Scientist: The target is a thiamine pyrophosphate enzyme TPP-binding domain-containing protein from Archaea.
Target sequence: MFDEYYDRVHLQGGTTCCPGCGGPLLWRMILDAVGPKTVVYGDGPCAMCAIRNIKLPNFSIHFSFAADGATGIVAALRAKGREDLTVVSSAGDGSIGDISIGKVSAAAERNENMIQICVDNEAYMNTGIQKSGLTPFGAWTTTTPSGKEAMKKDIPLIIAAHKPPYVATASVAYPNDLKAKLRKAKEIKGFKYIHTVIPCPTGWRFDPAKAIEVTKLGVDTWVWPLYEIEAGILKVNSKSEQKPVKEYLDTQGRFRVMSAEQIDFLQKETDTRRKNLLEANGKKLFL
Starting binder, our first template: GDDDDDEDEEDFIEELLIAIIIALEHAAKNNNDHDYLVAILGAALSVLRHLDKFDNKEERKEFLKALKEIIKKVKDERMKREMEELMRRFER

Folding the sequences together gives this model.
Amino acid sequence: MFDEYYDRVHLQGGTTCCPGCGGPLLWRMILDAVGPKTVVYGDGPCAMCAIRNIKLPNFSIHFSFAADGATGIVAALRAKGREDLTVVSSAGDGSIGDISIGKVSAAAERNENMIQICVDNEAYMNTGIQKSGLTPFGAWTTTTPSGKEAMKKDIPLIIAAHKPPYVATASVAYPNDLKAKLRKAKEIKGFKYIHTVIPCPTGWRFDPAKAIEVTKLGVDTWVWPLYEIEAGILKVNSKSEQKPVKEYLDTQGRFRVMSAEQIDFLQKETDTRRKNLLEANGKKLFL
Amino acid sequence: GDDDDDEDEEDFIEELLIAIIIALEHAAKNNNDHDYLVAILGAALSVLRHLDKFDNKEERKEFLKALKEIIKKVKDERMKREMEELMRRFER
């Protein structure tokens, strides 16, 4: 039954995602890396806009069920002796970082055999661009007119504190790194968490044609550093060189509200995090 | 798309849902954690919702009945009430 179904399922073109949205690009990379023997659970409109065009099994009930839905699928596949199928859970930044963080934490504690992906476009984009816990410092949203006052929640490290077998950050601007992390996560048993920042031209206020360029600068300025934590050992994947954060900020209208003081604050915070990550590279992160 | 694809998809969803229900029954008998039981029930309801597109209302009723029977056997009364509330939210 399951094998016959999966032989016929592929990603179709013609998504309803916005021009320059990172969702379709991300999902092409995911399917390339994990293959067609995959069950997808989705949570949230931006996380799902490309999923609606996938002929793989995909399910959701409500915005807040992310890891819980996938947990049930994992249990079912175990009961049927089909742990050869990959379970991918997809949820947005508002779900993972705010509404459903407790469900993700519980799945990590139970070591559920799934890949939990955060599809992070850094705000509640489909309800008018409201701030989420993953909206960057200084970013304009409809609820942060002078720029967000708090730093972005460090969800990858919060999840890593549960000591799951694998945690990684990723970017669609570094596709070989992203696919390598997905392929590794597929082969690791237990709970795997991959946090991927994707561009949203509408919400970030930039020319859609520059989506990859803008996204790459997020990594290259260390605003969004690439790393992985395998069996508790941190490996930094970002280059040690750092571009000034202003080069990233200047590409997007959402940061035009930032004062010089806010820009300097973000540079300092980013420099400190870079230093700390580089010092921890190759070390066991949680005792 | 193709009529064969629709029948294969329906069969897959039904097989998956049956497996989820079996997993829920096993978890309920072994007194698994509250968050785990709620997660499995939520997954069953999520998959069941996708069965609706195949106009199988009698099978939907049978699956809901099976879920309700499992919930009735949950010993912890607080957990049972939470699972019943999730069922009511789904049925609204």
């Amino acid at each position: 039954m399951f094998d016959e179904y999966y032989d016929r399922v592929h990603l179709q073109g013609g998504t309803t995602c916005c021009p320059g949205c990172g969702g379709p690009l991300l999902w092409r990379m995911i399917l390339d890396a994990v293959g067609p023997k995959t069950v997808v659970y989705g949570d949230g409109p931006c996380a799902m806009c490309a999923i609606r065009n996938i002929k793989l099994p995909n399910f959701s009930i409500h915005f807040s069920f992310a890891a819980d839905g996938a947990t049930g699928i994992v249990a079912a596949l175990r009961a049927k002796g089909r742990e050869d199928l990959t379970v991918v859970s997809s949820a947005g930044d508002g779900s993972i970082g705010d509404i459903s963080i407790g469900k993700v934490s519980a799945a990590a504690e139970r070591n559920e055999n799934m890949i939990q992906i955060c599809v992070d476009n850094e705000a509640y984009m489909n309800t008018g661009i409201q701030k989420s816990g993953l909206t960057p410092f200084g970013a304009w949203t409809t609820t942060t007119p002078s720029g967000k006052e708090a730093m972005k929640k460090d969800i990858p490290l919060i999840i890593a504190a549960h000591k799951p077998p694998y945690v990684a950050t990723a970017s669609v601007a570094y596709p070989n790194d992203l696919k390598a992390k997905l392929r590794k996560a597929k082969e690791i048993k237990g709970f795997k968490y991959i946090h991927t920042v994707i561009p949203c031209p509408t919400g970030w206020r930039f020319d859609p044609a520059k989506a990859i360029e803008v996204t790459k600068l997020g990594v290259d300025t260390w605003v969004w550093p690439l790393y992985e934590i395998e069996a508790g050992i941190l490996k930094v994947n970002s280059k040690s060189e750092q571009k000034p954060v202003k080069e990233y900020l200047d590409t997007q209208g959402r940061f035009r509200v930032m004062s010089a003081e806010q820009i300097d604050f973000l540079q300092k915070e980013t420099d400190t995090r870079r230093k700390n990550l580089l010092e921890a590279n190759g070390k066991k992160l949680f005792l | 798309g193709d009529d064969d694809d629709d029948e294969d998809e329906e069969d897959f969803i039904e097989e998956l849902l049956i497996a989820i229900i079996i997993a829920l029954e096993h978890a309920a008998k072994n007194n698994n954690d509250h968050d785990y039981l709620v997660a499995i029930l939520g997954a069953a309801l999520s998959v069941l919702r996708h069965l609706d597109k195949f106009d199988n209302k009698e099978e939907r009723k049978e699956f809901l009945k099976a879920l309700k029977e499992i919930i009735k056997k949950v010993k912890d009364e607080r957990m049972k009430r939470e699972m019943e509330e999730l069922m009511r939210r789904f049925e609204r």
The structures and outcomes here are all computed, and no experiment has tested any of them. Rate F12->E as a change to the binder's binding. F12 is on helix 1, against the target's F2, Y5 and P57.

Colleague: Harmful, most likely, so the template stays as it is. In the model, E12 touches only the target's M1, and the binder's I13 and V47 both lose F59. A charged side chain probably suits this greasy, aromatic patch poorly.

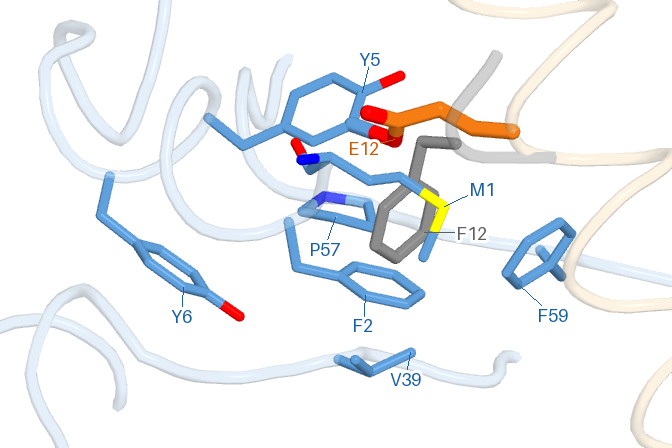
Close-up of F12->E, with the old side chain gray, the new one orange and the target's M1, F2, Y5, Y6, V39, P57 and F59 blue. Throughout, dashed lines are the polar contacts of just the one model drawn; some don't hold up in repeat predictions, and the text doesn't count them.

Scientist: What would you expect if A19->V were applied? A19, also on helix 1, touches the target's A76 and K80.

Colleague: Expect weaker binding, likely; the template is unchanged. V19 keeps both contacts, though I40 on helix 2 loses the target's T71. The contacts explain little here. Perhaps the extra bulk is hard to fit.

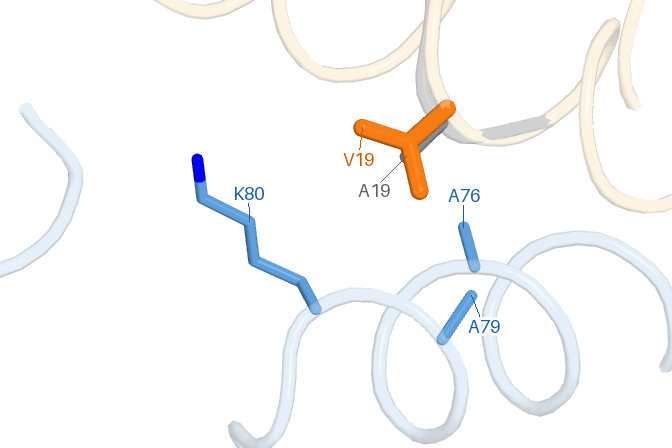
Close-up of A19->V with the target's A76, A79 and K80.

Scientist: Could D35->I, Y36->E, S46->M and R89->G together weaken the interaction? On helix 2, D35 forms a salt bridge with the target's R110 and touches A106, Y36 lies on T71 and R110, and the S46 side chain hydrogen-bonds to the backbone of S60 and touches I61. R89, on helix 4, has no steady target contact.

Colleague: Yes, the predicted effect is weaker binding, and none of the four is kept. I35 is only marginally in contact with A106 and R110. M46 reaches Y41, F59, S60 and G69, while G89 still touches nothing steadily. E36 stays on R110 but comes close to the target's E112, and that repulsion may contribute. The four can't be separated.

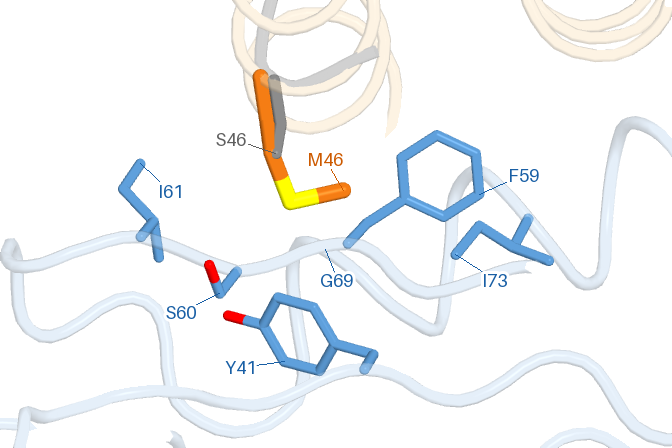
Close-up of S46->M with the target's Y41, F59, S60, I61, G69 and I73.

Scientist: What's S46->A with H50->K likely to do to binding? S46 has the contacts you just heard. H50, a turn further along helix 2, hydrogen-bonds through its side chain to the backbone of the target's N58 and touches F59.

Colleague: Likely enhance it, so both changes go into the template. A46 gives up the hydrogen bond but keeps I61. K50 keeps what H50 had and adds a hydrogen bond to the N58 side chain, which may be what helps. The pair was only modelled together, so neither change can take the credit alone.

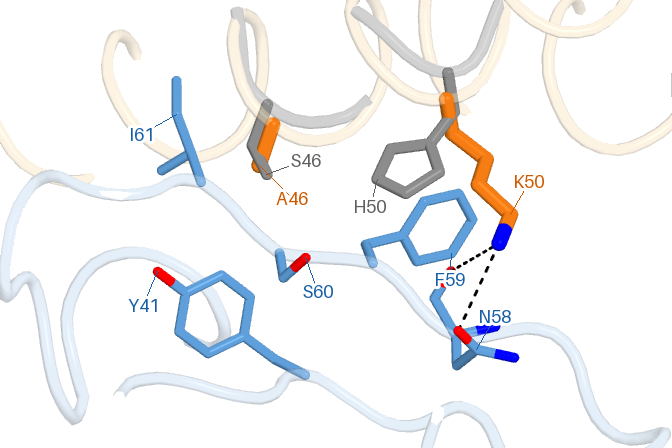
Close-up of S46->A and H50->K with the target's Y41, N58, F59, S60 and I61.

Scientist: Rate E15->A, L16->V, L45->M and R49->K as a set. On helix 1, E15 grazes the target's K80 and L16 covers F59. On helix 2, L45 grazes I61, and R49 lies at the edge of S60, I61 and H62.

Colleague: Very harmful, most likely; the template keeps its original four. A15 and V16 both touch the target's F2, but V16 loses F59, and M45 and K49 have no steady contact. The shorter side chains at 15 and 16 may fill the interface less well, though the set doesn't show which change matters most.

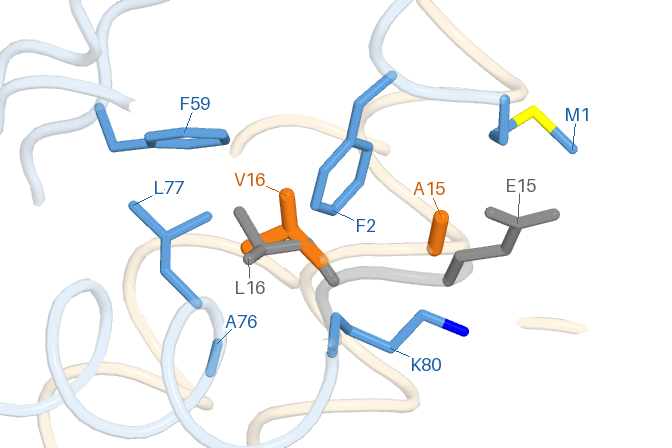
Close-up of L16->V and E15->A with the target's M1, F2, F59, A76, L77 and K80.

Scientist: What would you expect if A43->S were applied? A43 is on helix 2, against the target's G69 and G72.

Colleague: Expect stronger binding, probably, and S43 joins the template. Its side chain is modelled hydrogen-bonding to the backbone of D68, G69, T71 and G72, while still touching G72. Serine is small and polar, so it likely offers those backbone groups a partner without needing much room.

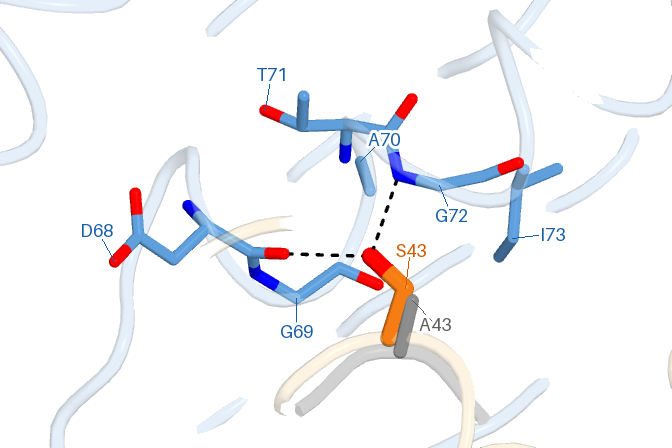
Close-up of A43->S with the target's D68, G69, A70, T71, G72 and I73.

Scientist: Could D35->N, by itself, weaken the interaction? D35 still has its salt bridge with the target's R110 and its contact with A106.

Colleague: Unlikely; it should stay similar, and the template keeps D35. N35 has no charge, so the salt bridge goes, leaving only slight contact with A106 and R110. That suggests the salt bridge adds little to the predicted binding.

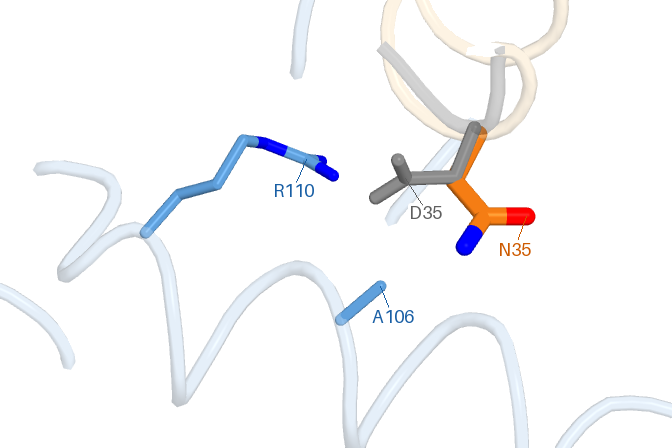
Close-up of D35->N with the target's A106 and R110.

Scientist: What are D8->Y, E9->I, Y36->W and A46->Y likely to do to binding? On helix 1, D8 and E9 are near the target's M1, D8 only loosely. On helix 2, Y36 touches T71 and R110, and A46 touches Y41.

Colleague: Likely diminish it a great deal, so the template stays. Y8 gains the target's Y5 and R8, and I9 gains Y5. W36 keeps R110 but loses T71, and Y46 moves onto I61 and F65. Meanwhile the binder's F12, L16 and I20 lose contacts with L85, L77 and I73. Added bulk may be disturbing the fit, but no single change can be blamed.

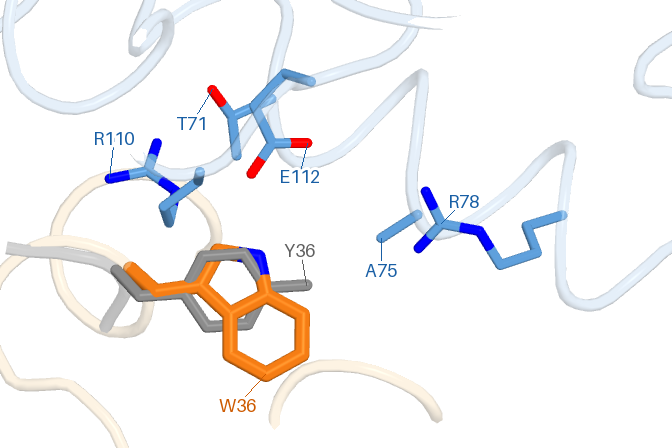
Close-up of Y36->W with the target's T71, A75, R78, R110 and E112.

Scientist: Rate A66->I as a change. A66 is on helix 3 and has no steady contact with the target.

Colleague: Neutral, most likely, and the template keeps A66. I66 has no steady contact either, which fits a position away from the interface.

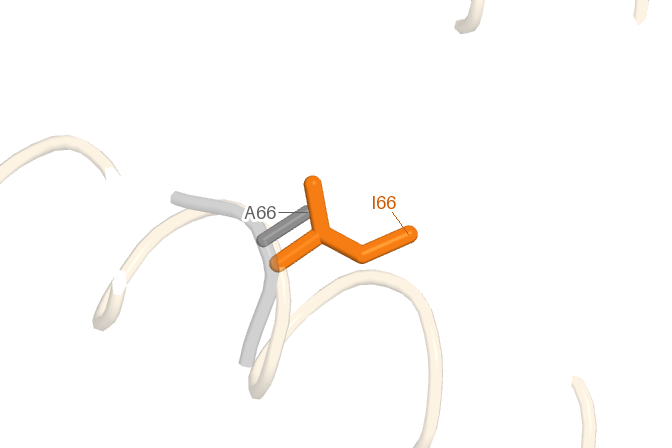
Close-up of A66->I, where no target residue is close enough to be drawn.

Scientist: What would you expect from A19->W with K50->L? A19 touches the target's A76 and K80. K50 hydrogen-bonds to N58, both backbone and side chain, and touches F59.

Colleague: Expect much weaker binding, likely; neither change is kept. W19 touches A76, A79 and K80, and L50 stays on F59. But leucine's side chain can't hydrogen-bond, so both links to N58 are gone, a plausible part of the loss. How much belongs to W19 is unclear.

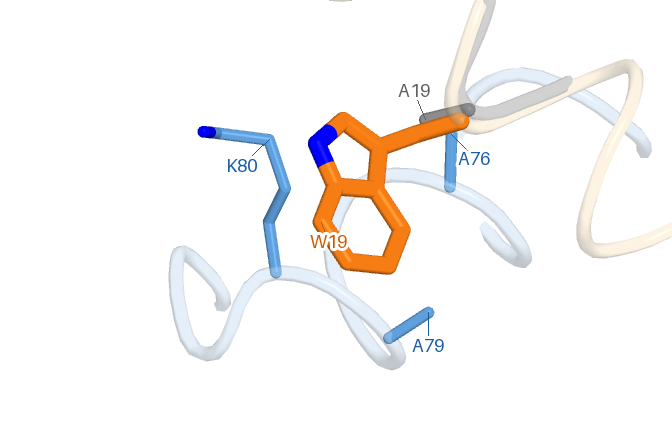
Close-up of A19->W with the target's A76, A79 and K80.

Scientist: Could V47->F weaken the interaction? V47, on helix 2, touches the target's F59 and I73.

Colleague: Yes, it likely weakens it badly, so V47 stays in the template. F47 touches the same two residues, but around it L16 loses F59, I20 loses I73, and S43 loses its hydrogen bond to the T71 backbone. The bulky ring is probably crowding its neighbours.

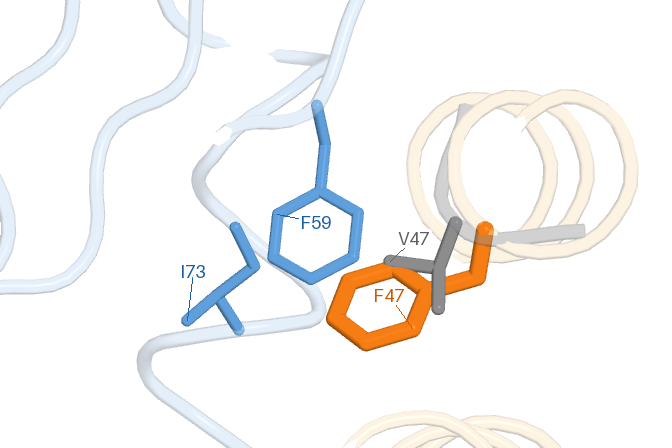
Close-up of V47->F with the target's F59 and I73.

Scientist: What's the set D8->L, I18->Q, A23->V and G42->T likely to do? On helix 1, D8 grazes the target's M1, A23 grazes A75, and I18 has no steady contact. G42, on helix 2, is at the margin of I61, F65 and D68.

Colleague: Likely enhance binding, and all four enter the template. L8 now touches the target's E4, Y5, R8 and V9, V23 settles on A75, and T42 touches F65 and D68. Q18 still has no steady contact. F12 gains Y5 but loses M1, V39 and L85. The larger side chains at 8, 23 and 42 probably cover more of the target, though their shares are unknown.

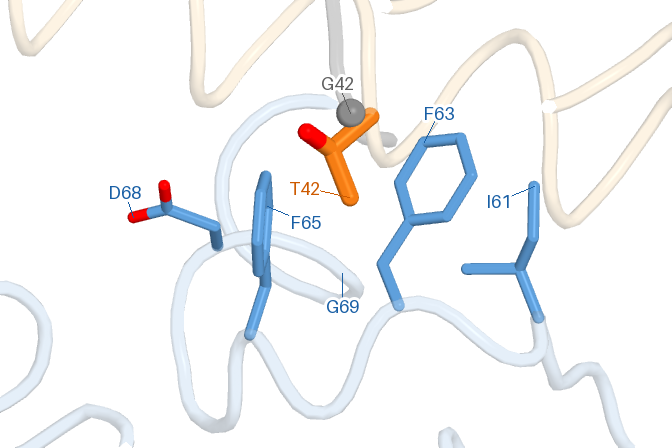
Close-up of G42->T with the target's I61, F63, F65, D68 and G69.

Scientist: Rate L8->Y with I40->K. L8 has the four contacts you just listed, and I40, on helix 2, touches the target's G72.

Colleague: Harmful, most likely; the template keeps L8 and I40. Y8 loses V9 but holds the other three, and K40 stays on G72. R49 gains hydrogen bonds to S60, yet A46 loses I61, and L45 and L86 lose F63. One possible reason is that K40's charge finds no partner there, but the pair can't be split.

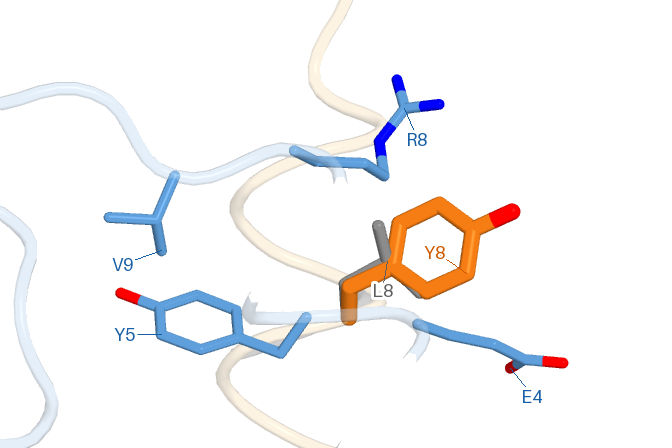
Close-up of L8->Y with the target's E4, Y5, R8 and V9.

Scientist: What would you expect from D4->R, D5->E, A46->Q and F90->R? On helix 1, D4 has a salt bridge with the target's R8, and D5 has one with K55 and touches V9. On helix 2, A46 touches Y41, S60 and I61. F90, on helix 4, touches I61.

Colleague: Expect weaker binding, likely, so none is carried forward. R4 now sits near the target's R8, and that like charge may hurt. E5 keeps K55 but loses V9. Q46 touches Y41, F59 and I61 and hydrogen-bonds to the G69 backbone, while R90 trades I61 for F65. Again, the blame can't be divided.

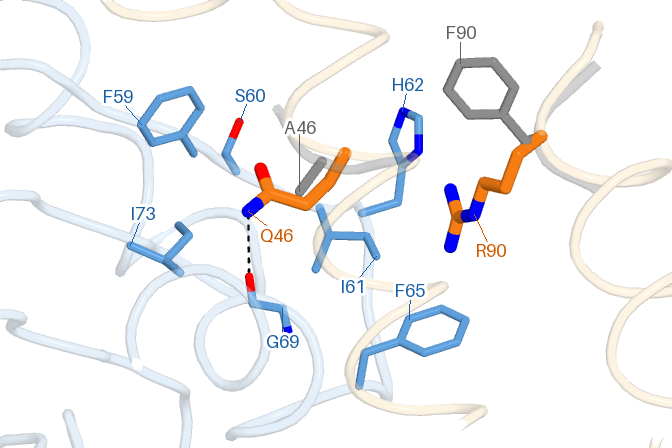
Close-up of A46->Q and F90->R with the target's F59, S60, I61, H62, F65, G69 and I73.

Scientist: So which design comes out best?

Colleague: The template as it now stands, carrying D8->L, I18->Q, A23->V, G42->T, A43->S, S46->A and H50->K. Its binding is predicted to be far stronger than the starting binder's.
Best design: GDDDDDELEEDFIEELLQAIIIVLEHAAKNNNDHDYLVAILTSALAVLRKLDKFDNKEERKEFLKALKEIIKKVKDERMKREMEELMRRFER

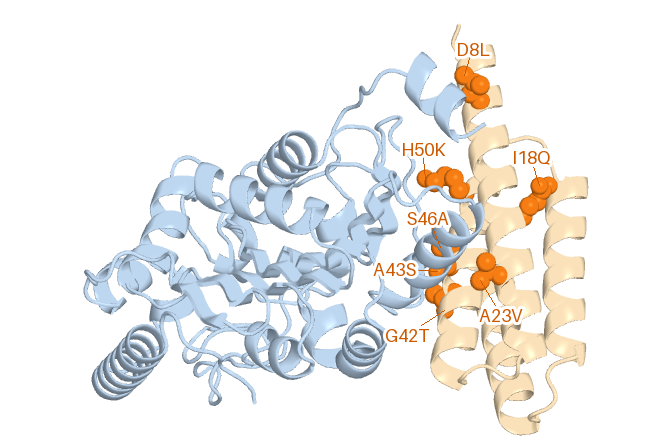
The whole final complex, with the target pale blue, the binder pale orange and the side chains that differ from the start shown as orange spheres.

Scientist: What does this target want from a binder, then?

Colleague: The predictions favor two helices that fit closely. On helix 1, position 12 should stay nonpolar, as phenylalanine is, facing the target's F2, Y5 and P57; a charge there is expected to cost binding. Position 19 should stay small, since valine alone is predicted to hurt. Leucine looks good at 8, though it was only modelled alongside other changes.

On helix 2, serine at 43 has the clearest support, because it was changed alone and its side chain meets exposed backbone. Position 47 wants valine rather than a bulky ring. Lysine at 50 and alanine at 46 are favored as a pair. Losing lysine's hydrogen bonds to N58 may be costly, and methionine, tyrosine and glutamine at 46 each came in a losing set, so both lessons are tentative.

Avoid putting positive charge beside the target's R8 or negative charge beside its E112, again with the caution that those changes came in groups. Don't count on every salt bridge either: the one from D35 to R110 seems dispensable. And a change far from the interface, as at 66, is expected to do little.